# A minibinder against a loop of the EDIL3 discoidin domain

Let's begin with a phenylalanine, flanked by a leucine and a glycine in a loop of our target, the F5/8 type C domain of mouse EGF-like repeat and discoidin I-like domain-containing protein 3 (EDIL3).

The target: CSGPLGIEGGIISNQQITASSTHRALFGLQKWYPYYARLNKKGLINAWTAAENDRWPWIQINLQRKMRVTGVITQGAKRIGSPEYIKSYKIAYSNDGKTWAMYKVKGTNEEMVFRGNVDNNTPYANSFTPPIKAQYVRLYPQICRRHCTLRMELLGC

The starting 92-residue minibinder: SLEVDEQELNASDSSLRDAREFLIYYSRQLAKLKAPEARRIRRQMLILLRKLPGFKRMSREERVRFIRAFRRTFFRFQKFLEELAAQKAANQ

This is the structural model for those sequences.
Amino acid sequence: CSGPLGIEGGIISNQQITASSTHRALFGLQKWYPYYARLNKKGLINAWTAAENDRWPWIQINLQRKMRVTGVITQGAKRIGSPEYIKSYKIAYSNDGKTWAMYKVKGTNEEMVFRGNVDNNTPYANSFTPPIKAQYVRLYPQICRRHCTLRMELLGC
Amino acid sequence: SLEVDEQELNASDSSLRDAREFLIYYSRQLAKLKAPEARRIRRQMLILLRKLPGFKRMSREERVRFIRAFRRTFFRFQKFLEELAAQKAANQ
């Protein structure tokens, strides 16, 4: 139960990927939409970037049904030639998209802060032990280099 | 519509910084290519880059003209990249 859930491959549609904000660049010509946050996406605009004025950025995947989510892979991007990535993040999950639980350090009430990326291109994986059983997964960037810019995949079944 | 709205005319320092970085970075990438279209686009980018520091001192009409020129250059650049990608796919 560790295969890709389909962000990279497109099984998870654009409508299933939403975010708190979308960074707009170049007099509105570039929008770094959440549905661009697909692992290894190529192109001129190839990732999600949160808006600079977004105080609590998040990206959300609606899996459309309750699934067993065992991990996440994160990746940065070169935005306008500048390496950008998320250095650390928290994970939340929900079954209804309204009531949310934060993923906790096992045996505590402390919200787990996952280590993220250290460059703009190398994917980095984290496991959920125990797995998440939910329909909705959110990623909350905590520390970012320049901008919170992300490509990602979810793992599970 | 191709109309320039108030948000674009009142571009923030952050937005102007993105535009500057775009022009610098991609004019340098285009300089590495031998295609005549790459040279033409680069020339247009360098013209915009020279004018950009004065953007906030421009009149409203001058800002509209600048943004429209920036958009034309961006779309020409985007089209060029699409054509290069299509050529690489066809050659494989």

That phenylalanine is target F27. Every structure and outcome here is a model prediction, and experiments might show something different. We compare each mutant with the working design, meaning the best so far, and swaps carry forward only where I say so.

## Around the hydrophobic loop

With F75T and L81F in place, the binder is predicted to bind about the same. On its helix 4, T75 gives up packing against target L29, while F81 keeps target L44 and adds G43. The swaps may each be neutral, or they may cancel.

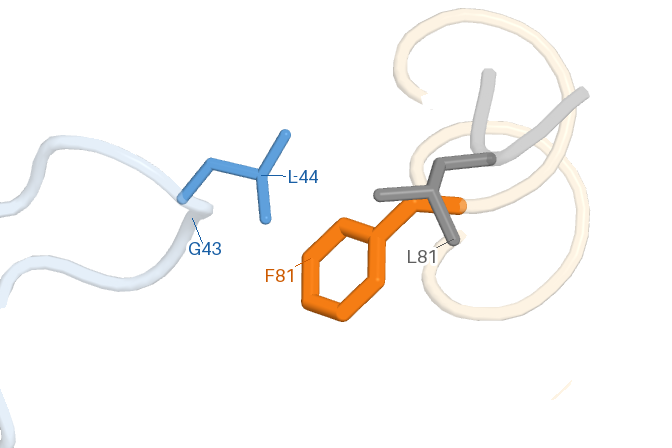
L81F beside target G43 and L44, with the old side chain gray, the new one orange and target residues blue. Dashes in these pictures mark polar contacts in a single prediction; the text counts only contacts that most of the models share.

Set against the working design, the E8L and Y25Q mutant has inferior predicted binding. Binder position 8 still touches target F27, but position 25 shifts from target G81 to I80, and binder Y26 loses target L44. We can't divide the blame between the swaps.

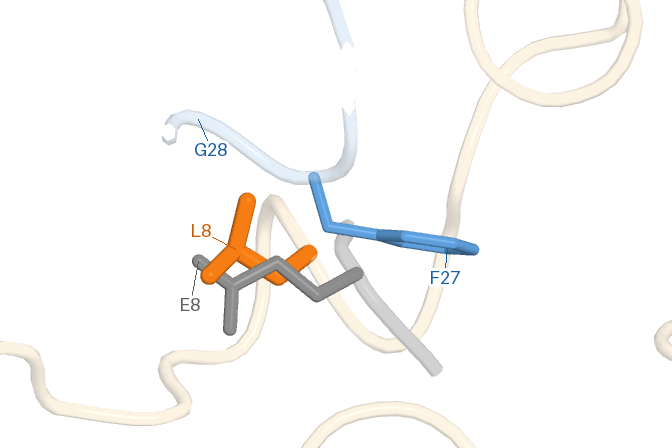
E8L beside target F27 and G28.

The F22L and F75Y mutant is expected to lose a great deal of affinity. Binder F22 lay against target L26 and I80, and binder F75 against target L29. The mutant can't be placed reliably on the target, so we have no new contacts to interpret.

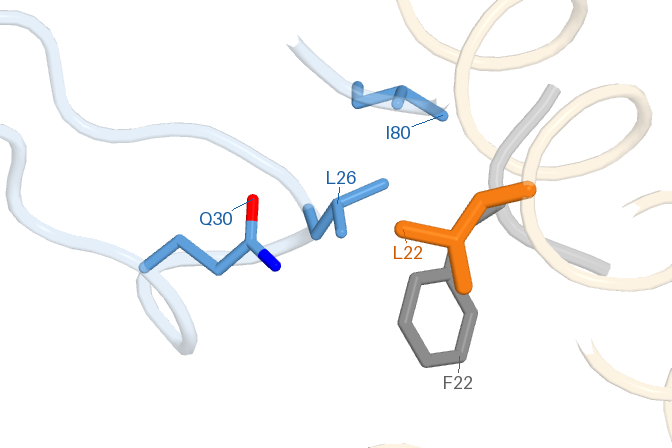
F22L with target L26, Q30 and I80.

Here's what F22R does: it leaves predicted affinity about unchanged. The arginine still reaches target I80, touches A25, and hydrogen-bonds to Q30 and the backbone of L26 and F27. Those bonds may make up for the missing ring and for hydrogen bonds lost elsewhere.

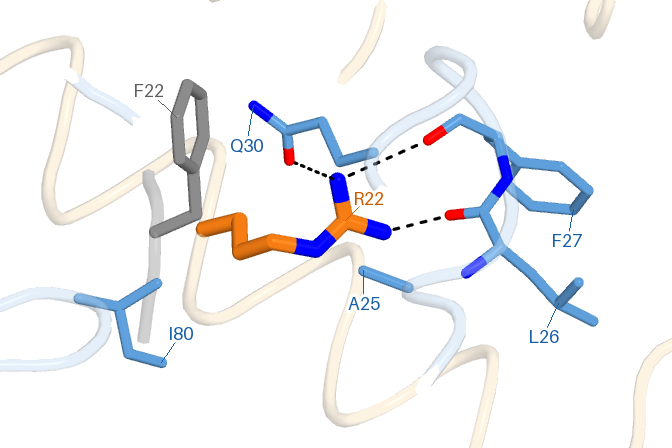
F22R among target A25, L26, F27, Q30 and I80.

With F74Y in place, the binder is predicted to bind better. This helix 4 ring keeps its seat among target L26, L29, Q30 and L44, and now hydrogen-bonds to Q30. The hydroxyl plausibly satisfies a polar neighbour at no cost in packing. We carry F74Y forward.

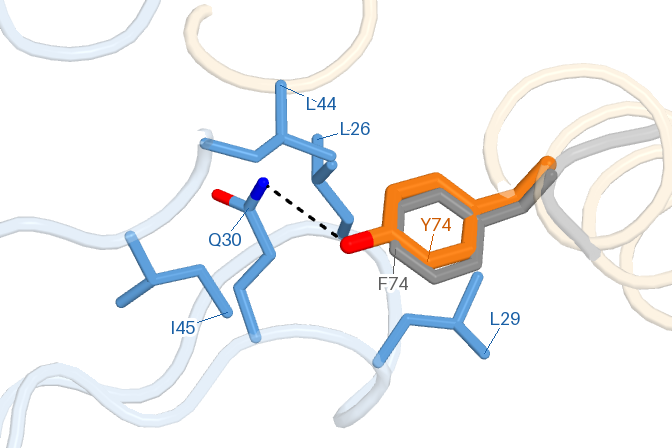
F74Y among target L26, L29, Q30 and L44.

## Helix 2 and the loop at target I80

Compared with the working design, the E21R mutant shows superior computed binding. The glutamate formed a salt bridge with target R146, whereas the arginine lies against target I80 and S82. Packing that long side chain here seems worth more than the charge pair. E21R stays.

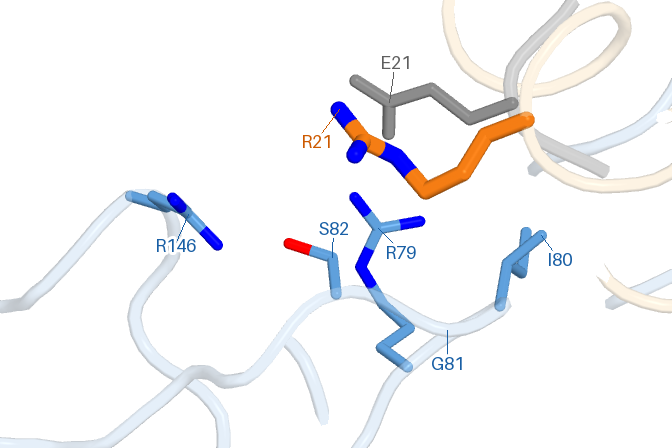
E21R with target I80, S82 and R146.

The F22N mutant is predicted to suffer a large loss of affinity. Asparagine touches target L26 but no longer I80, and binder D18 loses target H23, R79 and I80. Since arginine was tolerated at position 22, reach probably matters more than aromaticity.

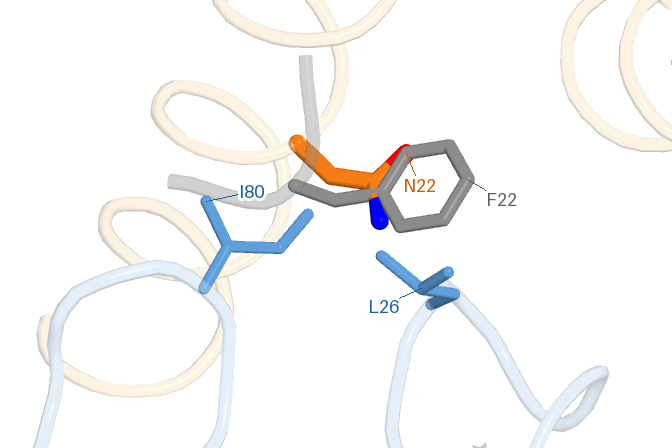
F22N beside target L26 and I80.

## The helices flanking target F27

What do I67R and F77Y do? They lower predicted affinity slightly. Binder R67 keeps packing against target F27 and hydrogen-bonds to its backbone, but binder R71 loses its own bond there, so this may be just an exchange. Binder Y77 meets target L44 as the phenylalanine did, while binder F75 slips off target L29.

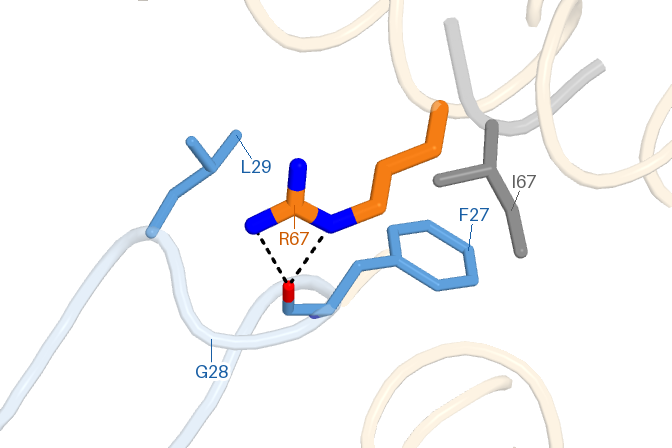
I67R beside target F27, G28 and L29.

With A19D in place, the binder is expected to bind worse. The alanine in helix 2 rested on target F27, and the aspartate touches both L26 and F27. That presses a larger, charged group against greasy side chains, which probably costs more than the added contact returns.

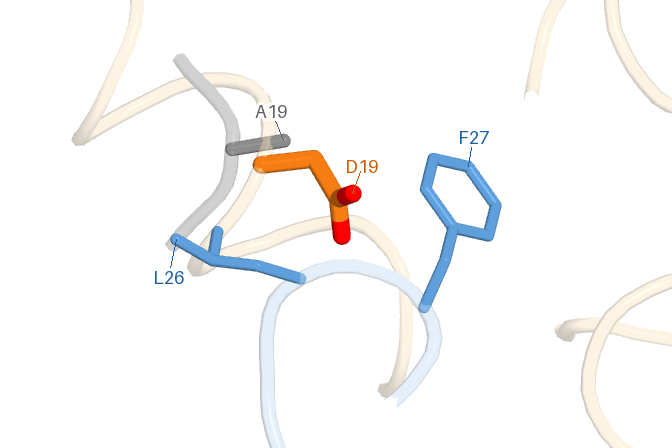
A19D next to target L26 and F27.

## The polar rim

Against the working design, the D18E and R71K mutant comes out superior in modelled binding. Binder E18 keeps the hydrogen bond to target H23, the salt bridge to R79 and the packing with I80. Binder K71 stays on target L29 but drops the bond to F27's backbone. Binder R21 gains a bond to target I80's backbone, though the contacts don't clearly explain the result. Both swaps carry forward.

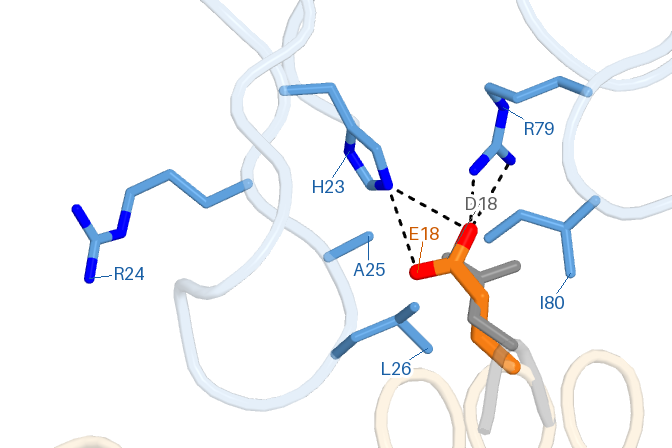
D18E with target H23, R79 and I80.

The S14R and Y26E mutant is expected to roughly match the working design's affinity. Binder position 14 turns its hydrogen bond with target E52 into a salt bridge, while position 26 all but leaves target L44. Better charge pairing may offset poorer packing.

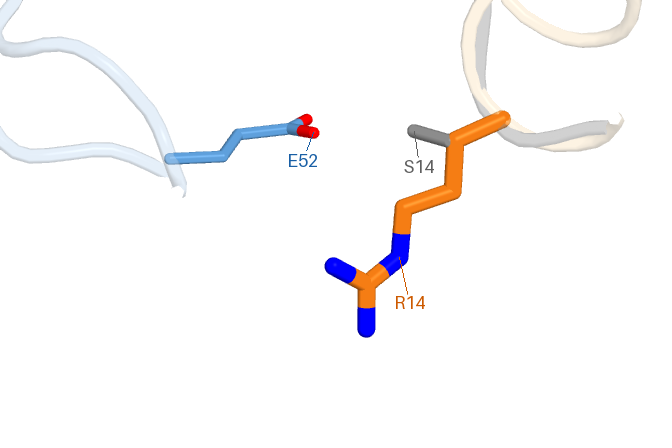
S14R beside target E52.

Here's what E8D and Q78V do: they raise predicted affinity slightly. In helix 1, binder D8 keeps target F27 and adds a salt bridge to R24. Binder V78 only grazes target L44, where the glutamine had no lasting contact. The bridge is a tempting explanation, but neither swap is tested alone. We keep both.

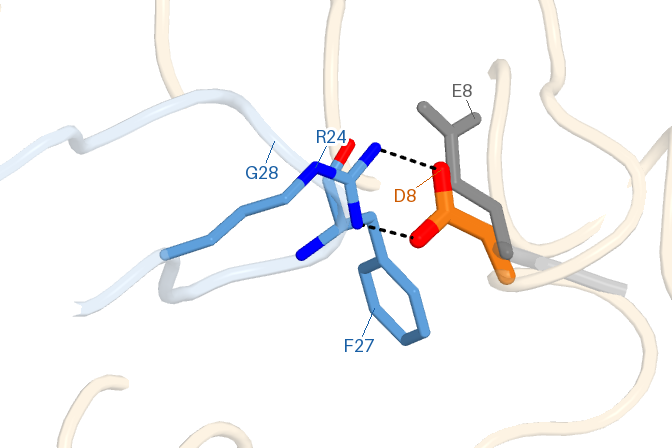
E8D with target R24, F27 and G28.

## Against target F27 and L29

With A11V and A19M in place, modelled binding is worse. Binder V11 makes fuller contact with target F27, and binder M19 extends from target F27 to L26. Yet binder D5, Q7 and D8 all lose target R24, so the added bulk may displace the binder's N-terminal end.

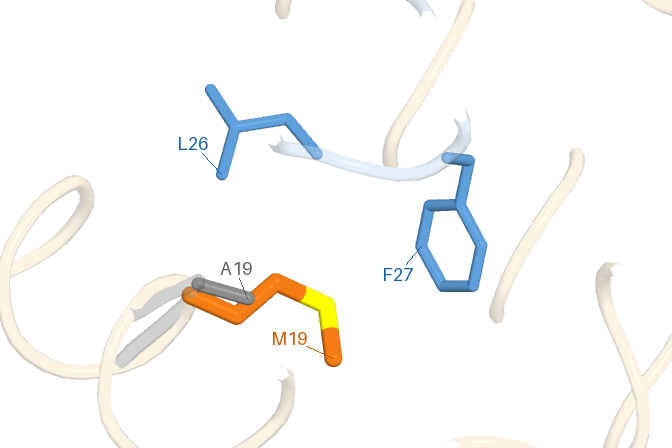
A19M next to target L26 and F27.

Set beside the working design, the F75L mutant is practically indistinguishable in predicted binding. Leucine loses the ring's contact with target L29, as threonine did earlier, which suggests that this contact contributes little.

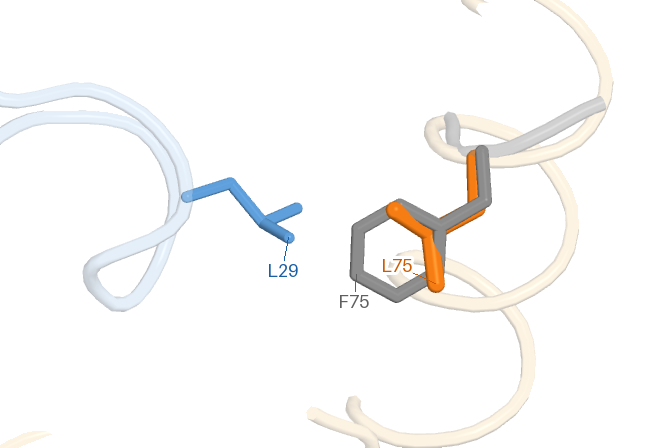
F75L beside target L29.

## The edges, near target R24 and L44

The Q7E and K79R mutant is predicted to keep about the same affinity. Binder E7 still lies against target R24 and adds a salt bridge, while binder position 79 has no lasting contact either way. Target R24 already has acidic partners, so another may add little.

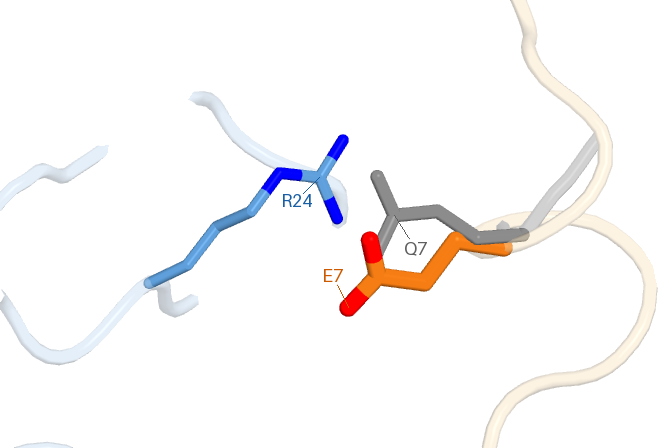
Q7E beside target R24.

What about D5T with L81R? They leave computed affinity essentially unchanged. Binder positions 5 and 8 lose their salt bridges to target R24, though binder Q7 now hydrogen-bonds to it. Binder R81 touches target L44 as the leucine did, presumably through its aliphatic stem.

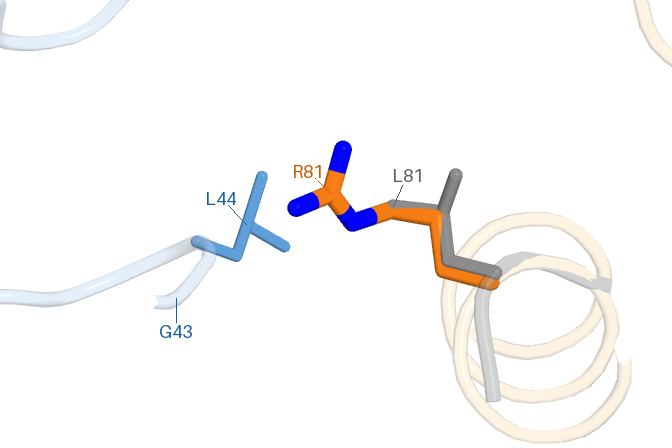
L81R beside target G43 and L44.

With D5T and Q29K in place, the binder is expected to bind about as well. Binder T5 only brushes target R24, and binder position 29 makes no lasting contact before or after. Again, the salt bridge from position 5 looks dispensable.

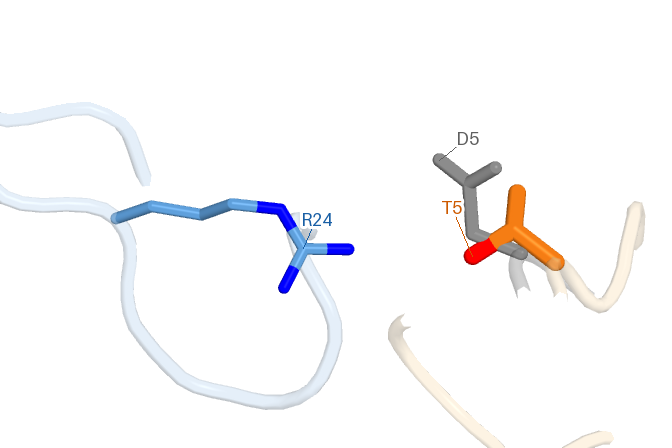
D5T beside target R24.

## The whole interface

The best design of the series combines E8D, D18E, E21R, R71K, F74Y and Q78V. Its predicted binding is far better than the starting design's, and its interface is modelled with confidence.

Its sequence: SLEVDEQDLNASDSSLREARRFLIYYSRQLAKLKAPEARRIRRQMLILLRKLPGFKRMSREERVRFIRAFKRTYFRFVKFLEELAAQKAANQ

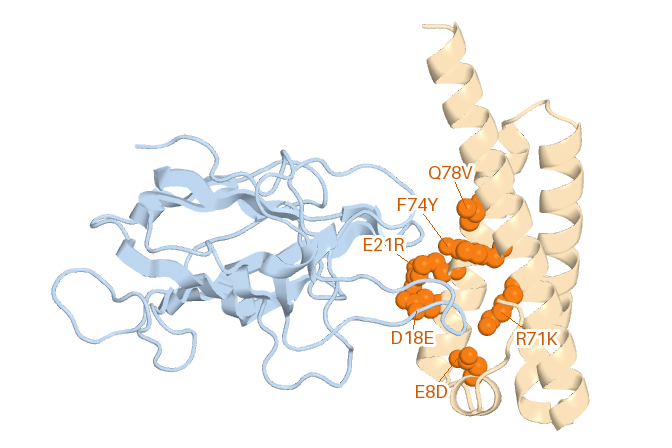
The final complex, with the target pale blue, the binder pale orange and side chains that differ from the start as orange spheres.

So what does this target want? The predictions favor a hydrophobic cradle for its L26, F27 and L29, built from binder L16, A19, F22, F66, I67, F70 and Y74, although L16, F66 and F70 are never varied. They favor tyrosine at binder position 74, to pack and also bond to target Q30. Toward target I80, they favor arginine at binder position 21 and a far-reaching side chain, phenylalanine or arginine, at 22.

Around the rim, the favored binder has E18 facing target H23 and R79, and D8 facing target R24, though these arrive with K71 and V78 respectively and share the credit. Binder positions 5, 7 and 81 appear tolerant, and 75 accepts leucine.

The predictions argue against shortening the binder's side chain at 22, and against charge or, probably, bulk at 19, where alanine fares best.